A nanobody against phosphoribosylanthranilate isomerase

The target was N-(5'-phosphoribosyl)anthranilate isomerase from Chlorobium luteolum, an enzyme of tryptophan biosynthesis. Its binding site comprised several strands and neighbouring loops rich in charged residues and prolines.

Target sequence: MTRIKICGITRMEDARAAALFGADALGFNFSPESPRCVTKDAARTMVCALPPFIEGVGVFVEQDPREIIEICRYCGLSVAQLHGSRYSEEETKLVLEGVRVLKVFRPETDFTPAAVLRFREATGVSAFLFDTYRPGMEGGTGEQMEGSLAERIFSGLPEGCYGVLAGGLNPGNVREAVQSLRPYALDTASGVEESPGIKSHEKMQAFVQAVRAAGER

Starting nanobody: QLQLVESGGGLVQAGGSLRLSCTASGFAYIMGWFRQGPGKEREFVASIYANGKFIYYADSVKGRFTISRDNAKNTLYLQMNSLKSEDTAVYYCAATEYDSFYYVRGAESYDYWGKGTRVTVSS

In silico complex, binder last:
């Protein structure tokens, strides 16, 4: 069963709705240059209100490893999502000393699954998010290029590595993505929003339903 | 596949003003400007979300440059005032159709790029 992460939660009502609709993980962004940025106190309040078995994930772009661990401990977040090229292998290992890591890649066309294995061997990270899915016209040039790259990545993932598919997933395209790529998990942010940082409860519900339907096949 | 075409570059004297435009072939959730000066790395200038409410500037241009967009025309603008010789660069329009965990200053966050328009600020 493909897992579902809804990222960019900023309001308690959206956190509760995502949990009710069946999300497995909620993402909280700590970058001040994001419209989805939350304070530590707001994230802590929302995380403490979640029912059991729902993972709280902190999203980090600028913070150093010690600050990441401190924020995660304070908020009760069990996973640190490390975004961008900011974090070296050594810094990633430091974060791992205090919290589990979800490493983000934004692959270019020359990216290979061997890079995933090298990163795992260097750091011990086994969970990876690939920001490579691009919504758009199915069968168009962008989808064709994205599907080929995403297919190579997910079909070539080393054993014991867990791949999360991200990059523009929404209720209208997620069923096909699940069926074609069979990822460990999916991530969506803007694809289920009314506006940046404000979730559409209708879109969140539709997203979860589409994933569950594709998974039962 | 989003196509981006910049225009409005040219030669201008220090202290002057110039307005850049970028026309997109379709809707972009986030649009922005980057620039690359002589002998320098490409750097972030400004970005704006489709709703027009979330706007970000590099410190070097804050207060002098204004980013805006016209969604009906799929057009991004950069009004550049009080230009300095340091603003001489090729200016690139950038865009992305979605936003998952966006880092506005990172070029890697933008999927589509124009070919650039040259701005030269003379003393």
């Amino acid at each position: 069963m493909t897992r579902i992460k809804i990222c960019g939660i900023t309001r308690m009502e959206d956190a509760r709705a995502a949990a009710l609709f069946g999300a497995d993980a909620l993402g909280f962004n700590f970058s001040p240059e994001s419209p989805r940025c939350v304070t530590k106190d707001a994230a802590r309040t929302m995380v403490c209100a979640l029912p059991p078995f729902i993972e709280g994930v902190g999203v980090f772009v600028e913070q150093d490893p010690r600050e990441i661990i401190e924020i995660c401990r304070y908020c009760g977040l069990s996973v640190a999502q490390l975004h961008g090229s900011r974090y070296s292998e050594e810094e990633t290992k430091l974060v791992l000393e205090g919290v589990r890591v979800l490493k983000v890649f934004r692959p270019e066309t020359d990216f290979t699954p061997a890079a995933v294995l090298r990163f795992r061997e260097a750091t011990g990270v086994s969970a990876f998010l690939f920001d490579t899915y691009r919504p758009g016209m199915e069968g168009g040039t962008g989808e064709q290029m994205e599907g080929s790259l995403a297919e190579r990545i997910f079909s070539g993932l080393p054993e014991g590595c867990y791949g999360v598919l991200a990059g523009g997933l929404n209720p209208g395209n997620v069923r096909e993505a699940v069926q074609s790529l069979r990822p460990y998990a999916l991530d969506t942010a803007s694809g289920v929003e009314e506006s940046p940082g404000i979730k559409s409860h209708e879109k969140m519900q539709a997203f979860v339903q589409a994933v569950r339907a594709a998974g039962e096949r | 596949q989003l196509q981006l075409v910049e225009s409005g570059g040219g030669l201008v004297q220090a202290g002057g003003s110039l307005r850049l435009s970028c026309t997109a072939s379709g809707f972009a959730y986030i649009m922005g400007w980057f620039r690359q000066g002589p002998g320098k790395e490409r750097e972030f200038v400004a970005s704006i979300y489709a709703n027009g409410k979330f706007i970000y500037y590099a410190d070097s241009v804050k207060g002098r440059f204004t980013i805006s967009r016209d969604n009906a025309k799929n057009t991004l603008y950069l009004q550049m005032n009080s230009l300095k010789s340091e603003d001489t660069a090729v200016y690139y329009c950038a865009a992305t159709e979605y936003d998952s965990f966006y880092y506005v200053r990172g070029a890697e966050s933008y999927d589509y790029w124009g070919k650039g328009t040259r701005v030269t600020v003379s003393s």

Residues are numbered sequentially along each chain, not by an antibody convention. All structures, and all judgments of whether binding rose, fell or held, were computed rather than measured. Each variant was made from and compared with the baseline, the best design up to that point.

The first variant changed binder Asp99 to Tyr. The aspartate had formed a salt bridge with target Arg36, and its backbone had hydrogen-bonded to target Ser190. The predicted grip loosened greatly, and no reliable pose emerged. A bulky, neutral ring probably could not replace the charge pair.

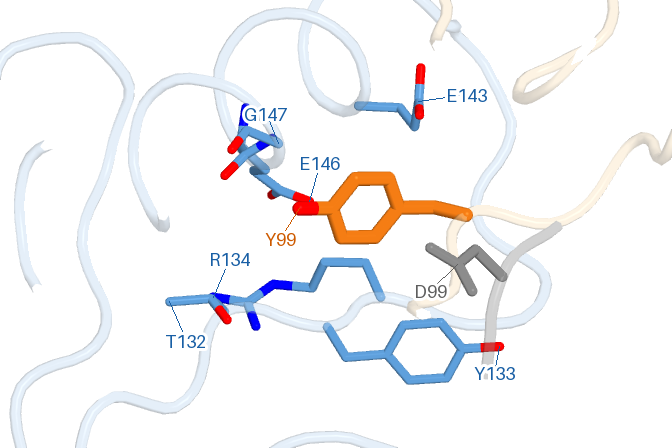
Asp99 to Tyr near target Tyr133, Arg134 and Glu143, with the old binder laid onto the new pose (old side chain gray, new orange, target residues blue). These views use one predicted model apiece and draw its polar contacts as dashes; a bond that most other predictions lack is treated as absent in the text.

Binder Phe101, which lay against target His83, Leu129, Asp131 and Ala166, was changed to Leu. The target was predicted to find this an essentially unchanged partner, and the baseline stood. Leucine touched target His83, Arg106 and Asp131, suggesting that the aromatic ring offered nothing special.

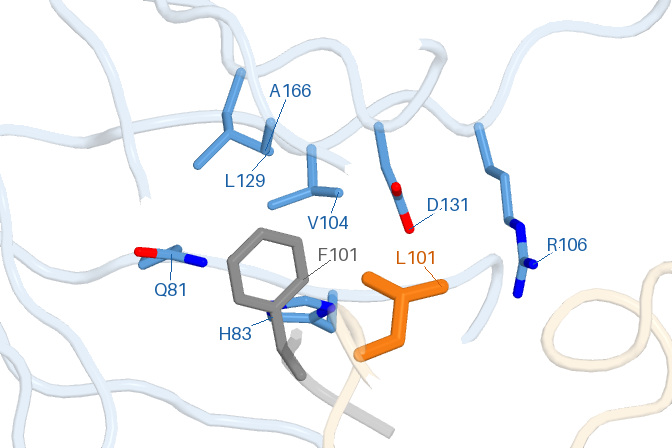
Phe101 to Leu, with target His83, Arg106 and Asp131.

Binder Ser100 to Leu enlarged a residue that had only grazed target Asp131, Gly167, Gly168 and Ala189. The substitution was a predicted setback. The binder could not be placed with confidence, perhaps because there was room here for only a small side chain.

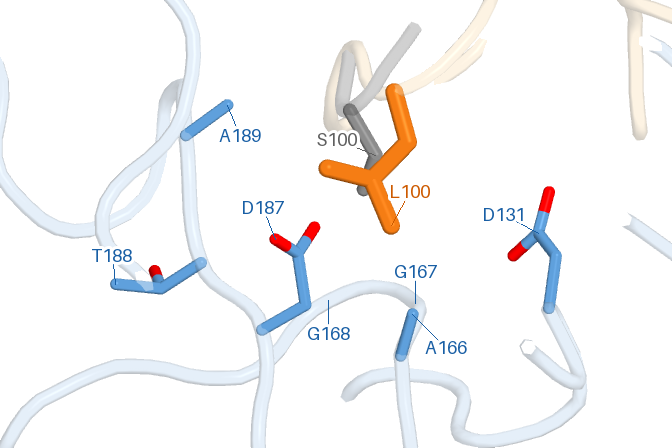
Ser100 to Leu, with target Asp131, Gly167, Gly168 and Ala189.

Binder Arg105 to Val replaced a salt-bridge partner of target Glu33. Computed binding deteriorated against the baseline, and the pose was uncertain. A branched, nonpolar side chain may have been a poor neighbour for the carboxylate.

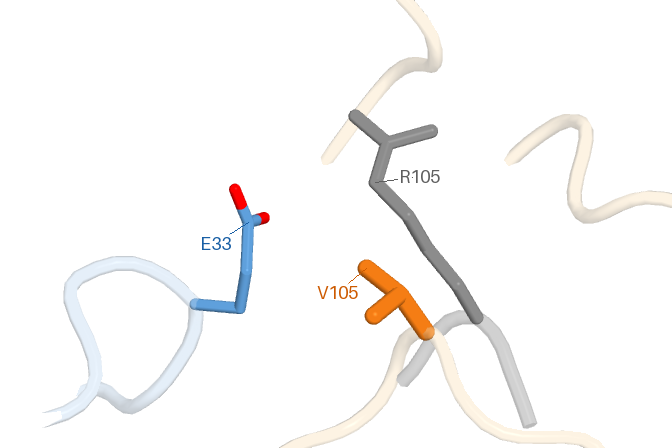
Arg105 to Val, with target Glu33.

One variant combined binder Phe101 to Leu, Arg105 to Lys and Asp111 to Trp. The first two residues had met the target's His83 patch and Glu33, respectively, while the aspartate had paired with target Arg106 and Arg134. The combination was predicted to weaken binding and gave no dependable pose. Losing the aspartate's salt bridges was a plausible cause, but that substitution was not tested alone.

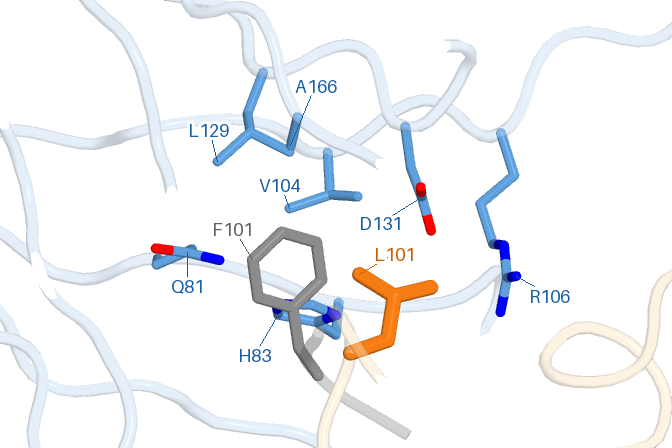
Phe101 to Leu within the triple substitution, with target His83, Leu129 and Asp131.

Binder Arg105, still paired with target Glu33, was next changed to Asn. Introducing asparagine left predicted affinity about the same, and it was not adopted. It rested against target Glu33 without a salt bridge, so a compatible polar neighbour apparently mattered more than the charge.

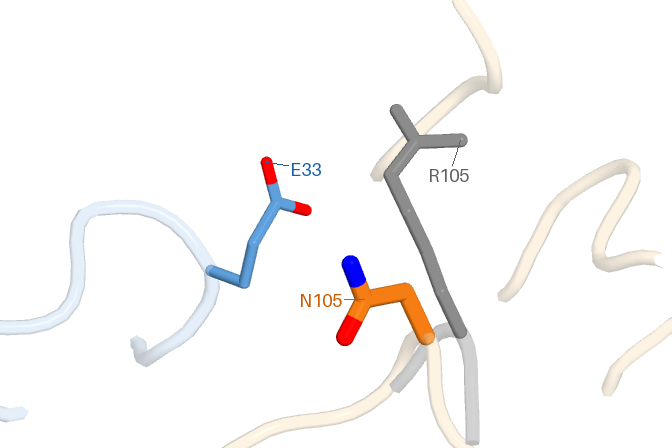
Arg105 to Asn, with target Glu33.

Binder Phe101 to Asp put a carboxylate in place of the ring beside target His83, Leu129, Asp131 and Ala166. The modelled grip tightened, and this variant became the baseline. The aspartate faced different partners, forming a salt bridge with target Arg36, hydrogen-bonding to Asn29 and Ser34, and touching Cys7. The gain probably came from engaging polar groups that a hydrocarbon side chain could not satisfy.

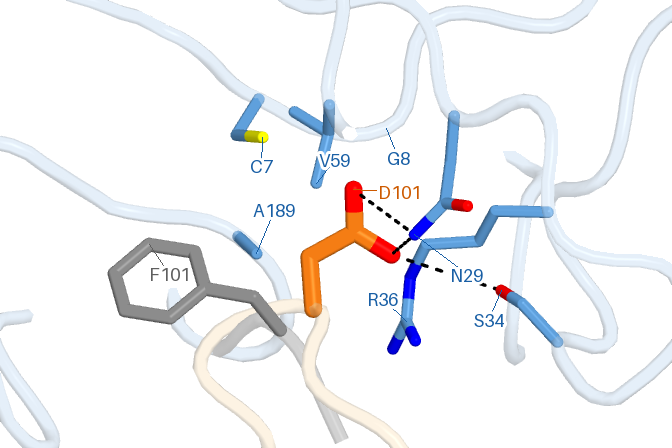
Phe101 to Asp, with target Cys7, Asn29, Ser34 and Arg36.

Binder Asn51 to Asp, Phe54 to His and Glu108 to Arg came together. The asparagine had brushed target Pro196, the phenylalanine had covered target Pro35 and Pro196, and the glutamate had contacted target Arg106. The target was expected to find this a comparable partner, so the baseline stayed. The new arginine paired with the target's own Glu108 and the aspartate met target Pro196, but histidine kept only target Pro35. Gains and losses may have cancelled.

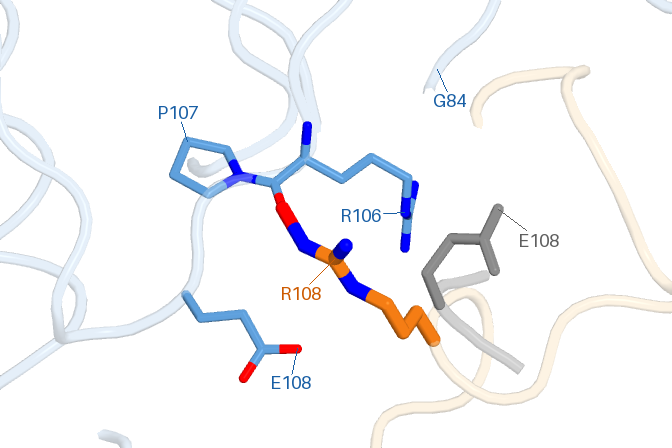
Binder Glu108 to Arg, with target Arg106 and Glu108.

Binder Asp101 to Trp replaced the carboxylate bonded to target Asn29, Ser34 and Arg36. This was a computed setback. The indole lay against target His83, Val104 and Arg106 and hydrogen-bonded to Asp131, while binder Tyr98 lost its hydrogen bonds to target Asp131 and Arg134. The new packing apparently did not repay the lost polar contacts.

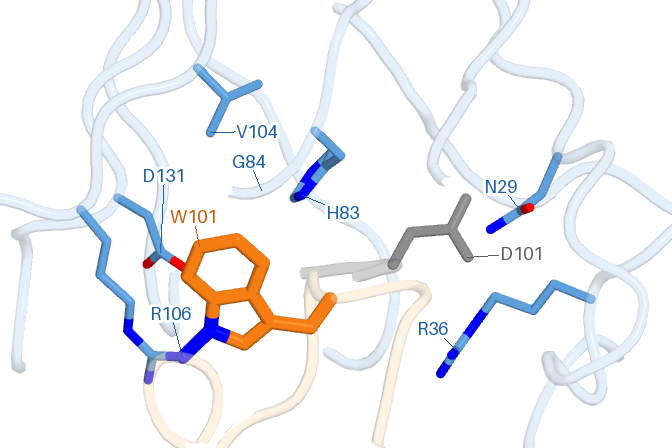
Asp101 to Trp, with target His83, Val104, Arg106 and Asp131.

Binder Tyr103 to Gly removed a ring that had leaned on target Val61. Predicted binding improved over the baseline, and the substitution was carried forward alongside Asp101. Glycine made no persistent target contact, and elsewhere binder Asn51 gained one with target Pro196 while binder Asp99 and Asp101 lost some. These contacts did not explain the gain, although glycine may have eased strain in the loop.

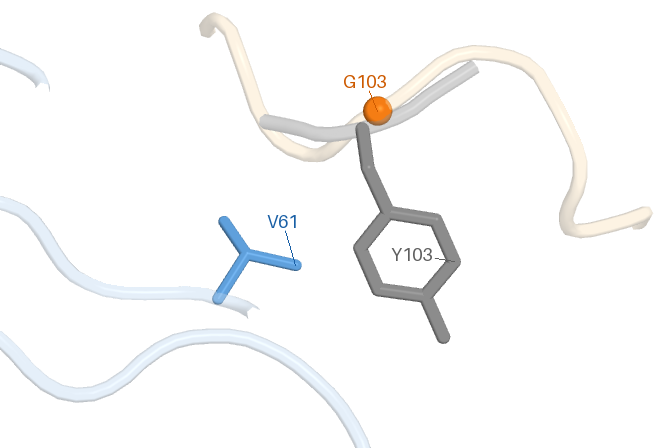
Tyr103 to Gly, with target Val61.

Binder Phe54 to His, Glu97 to Gln and Glu108 to Arg were then combined. Phe54 had touched target Pro35 and Pro196, Glu97 had no lasting partner, and binder Glu108 had rested on target Arg106. The set was predicted to leave binding about unchanged and was not kept. Arginine formed a salt bridge with target Glu108 but sat near the positive target Arg106, and histidine lost target Pro196, possibly offsetting the new pairing.

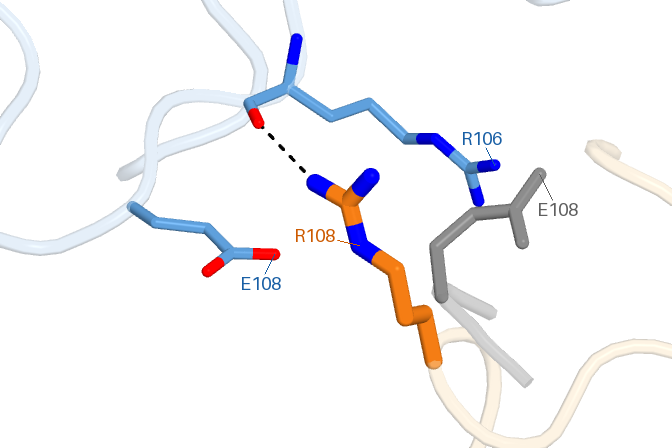
Binder Glu108 to Arg, with target Arg106 and Glu108.

Binder Tyr102 to Ser shortened a residue that had contacted target His83, Val104 and Arg106 and hydrogen-bonded to Asp131. Introducing serine left computed affinity much the same, and tyrosine stayed. Serine kept only target His83, but binder Ser100 and Asp111 gained polar contacts with target Arg106, which may have compensated.

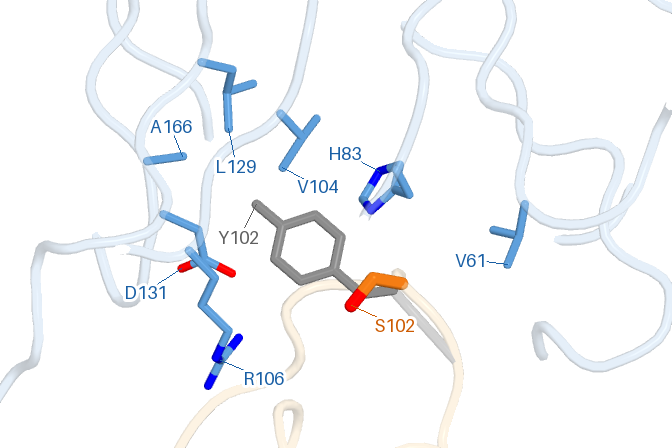
Tyr102 to Ser, with target His83, Val104, Arg106 and Asp131.

Binder Phe54 to Tyr added a hydroxyl to the ring on target Pro35 and Pro196. The predicted grip neither tightened nor loosened appreciably, and the baseline held. Tyrosine covered both prolines, suggesting that the shared ring made the useful contact.

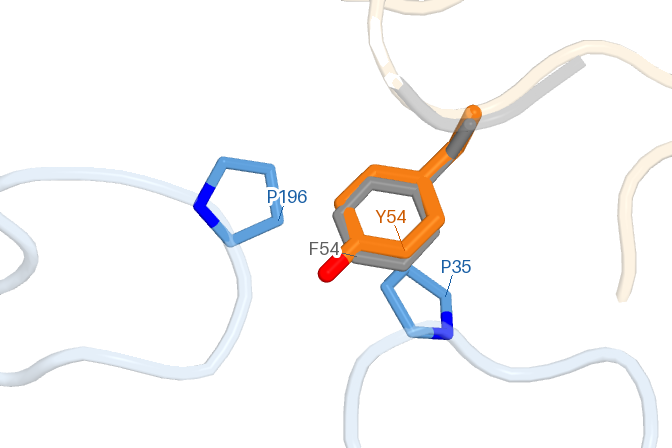
Phe54 to Tyr, with target Pro35 and Pro196.

Binder Asp101 to Leu exchanged the partner of target Asn29, Ser34 and Arg36 for a nonpolar residue of similar shape. The target was predicted to find this a far looser partner. Leucine lay instead by target His83, Leu129, Asp131 and Ala166. Its failure to maintain the polar network was the likely cost.

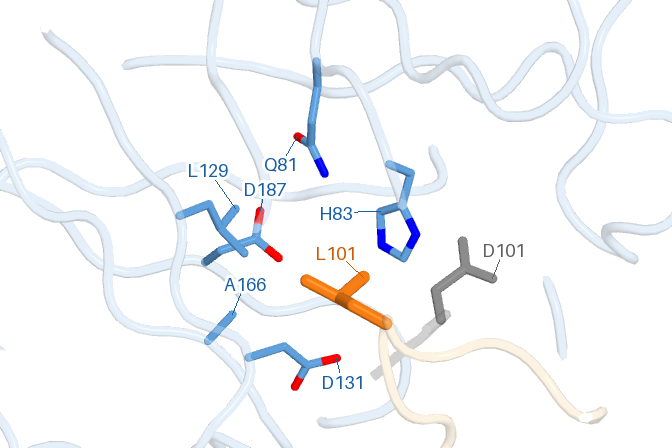
Asp101 to Leu near target His83, Leu129 and Asp131, with the old binder laid onto the new pose.

Another variant joined binder Phe54 to Ile, Tyr102 to Thr and Glu108 to Asp. On the target, the old residues had touched Pro35 and Pro196, the patch around His83, and Arg106, respectively. The combination was a modelled setback. Isoleucine kept both prolines, threonine retained only target His83, and the aspartate's backbone bonded to target Arg106, while binder Tyr56 lost target Glu33. Several small losses may have accumulated, with no one substitution clearly responsible.

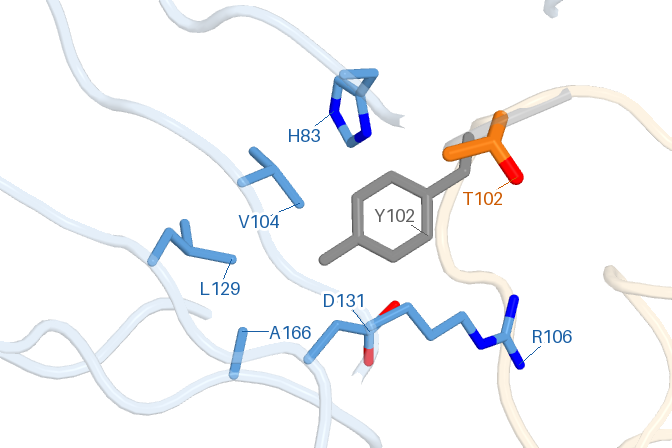
Tyr102 to Thr, with target His83, Val104 and Asp131.

Binder Asp101 to Phe restored the starting residue in place of the acid bonded to target Asn29, Ser34 and Arg36. Computed binding deteriorated sharply against the baseline. The ring met target Cys7, Gly8, Arg36 and Ala189, and binder Tyr29 lost target Ser190, Glu193 and Pro196. Filling this space apparently could not replace the carboxylate's bonds.

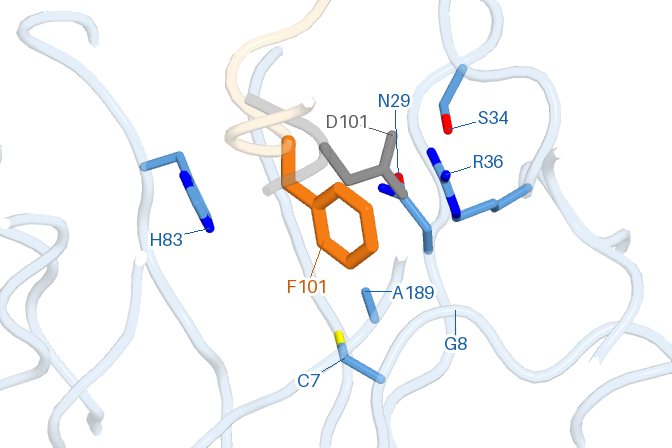
Asp101 to Phe, with target Cys7, Gly8, Arg36 and Ala189.

Binder Ala50 to Ser, Glu97 to Gln and Glu108 to Arg were made together. Of the old residues, only Glu108 had a consistent contact, with target Arg106. The set was predicted to strengthen binding and became the baseline. Arginine paired with target Glu108 and hydrogen-bonded to the backbone of target Arg106, despite their like charges. Serine only grazed target Pro196, and glutamine had no stable partner. The earlier, neutral set had carried Phe54 to His instead of Ala50 to Ser, so keeping the phenylalanine or adding the serine may have mattered, but no single substitution could be credited.

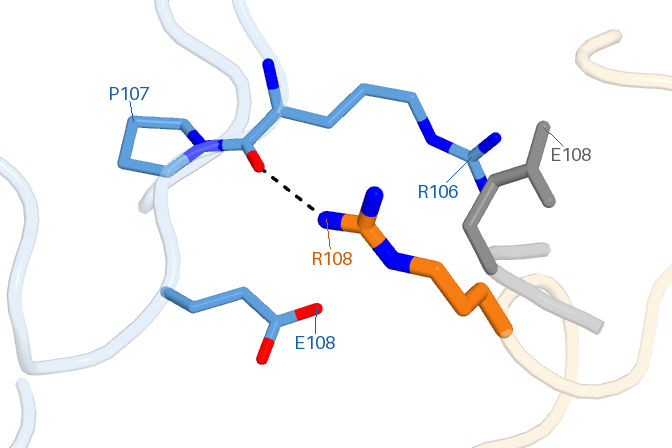
Binder Glu108 to Arg, with target Arg106, Pro107 and Glu108.

Binder Tyr98 to Gly removed a side chain that had hydrogen-bonded to target Arg134 and lain against it, Pro135, Gly167 and Gly168. Introducing glycine greatly decreased predicted affinity and left no trustworthy pose. The ring probably served as an anchor between these target loops.

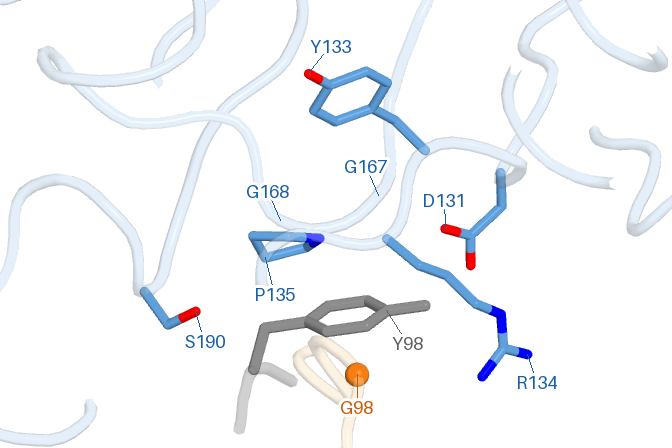
Tyr98 to Gly, with target Arg134, Pro135, Gly167 and Gly168.

The best design carried Ala50 to Ser, Glu97 to Gln, Phe101 to Asp, Tyr103 to Gly and Glu108 to Arg. It was predicted to bind far better than the starting nanobody, through a confidently modelled interface.

Final sequence: QLQLVESGGGLVQAGGSLRLSCTASGFAYIMGWFRQGPGKEREFVASIYSNGKFIYYADSVKGRFTISRDNAKNTLYLQMNSLKSEDTAVYYCAATQYDSDYGVRGARSYDYWGKGTRVTVSS

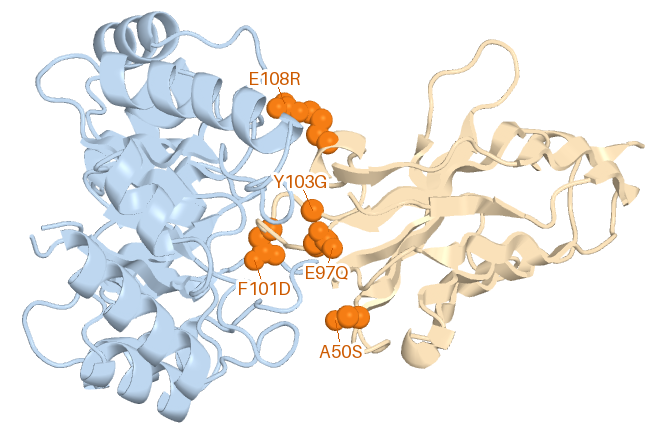
The final complex, with the target pale blue, the binder pale orange and the substituted side chains as orange spheres.

The predictions favored an interface built on binder residues 98 to 101: tyrosine at 98 against target Arg134 and Pro135, aspartates at 99 and 101 sharing target Arg36, and a small serine between them. Binder Asp101 also satisfied target Asn29 and Ser34, and outperformed Leu, Phe and Trp. Around this core, the favored design placed aromatic rings at 49 and 54 over target Pro35 and Pro196, a polar residue at 105 beside target Glu33, and an acid at 111 by target Arg134. Glycine was preferred to tyrosine at binder position 103, position 102 tolerated serine, and arginine at 108 reached target Glu108, though it accompanied a predicted gain in only one combination. The changes to avoid in the binder were removing the ring at 98 and putting hydrophobic side chains at 99, 100, 101 or 105.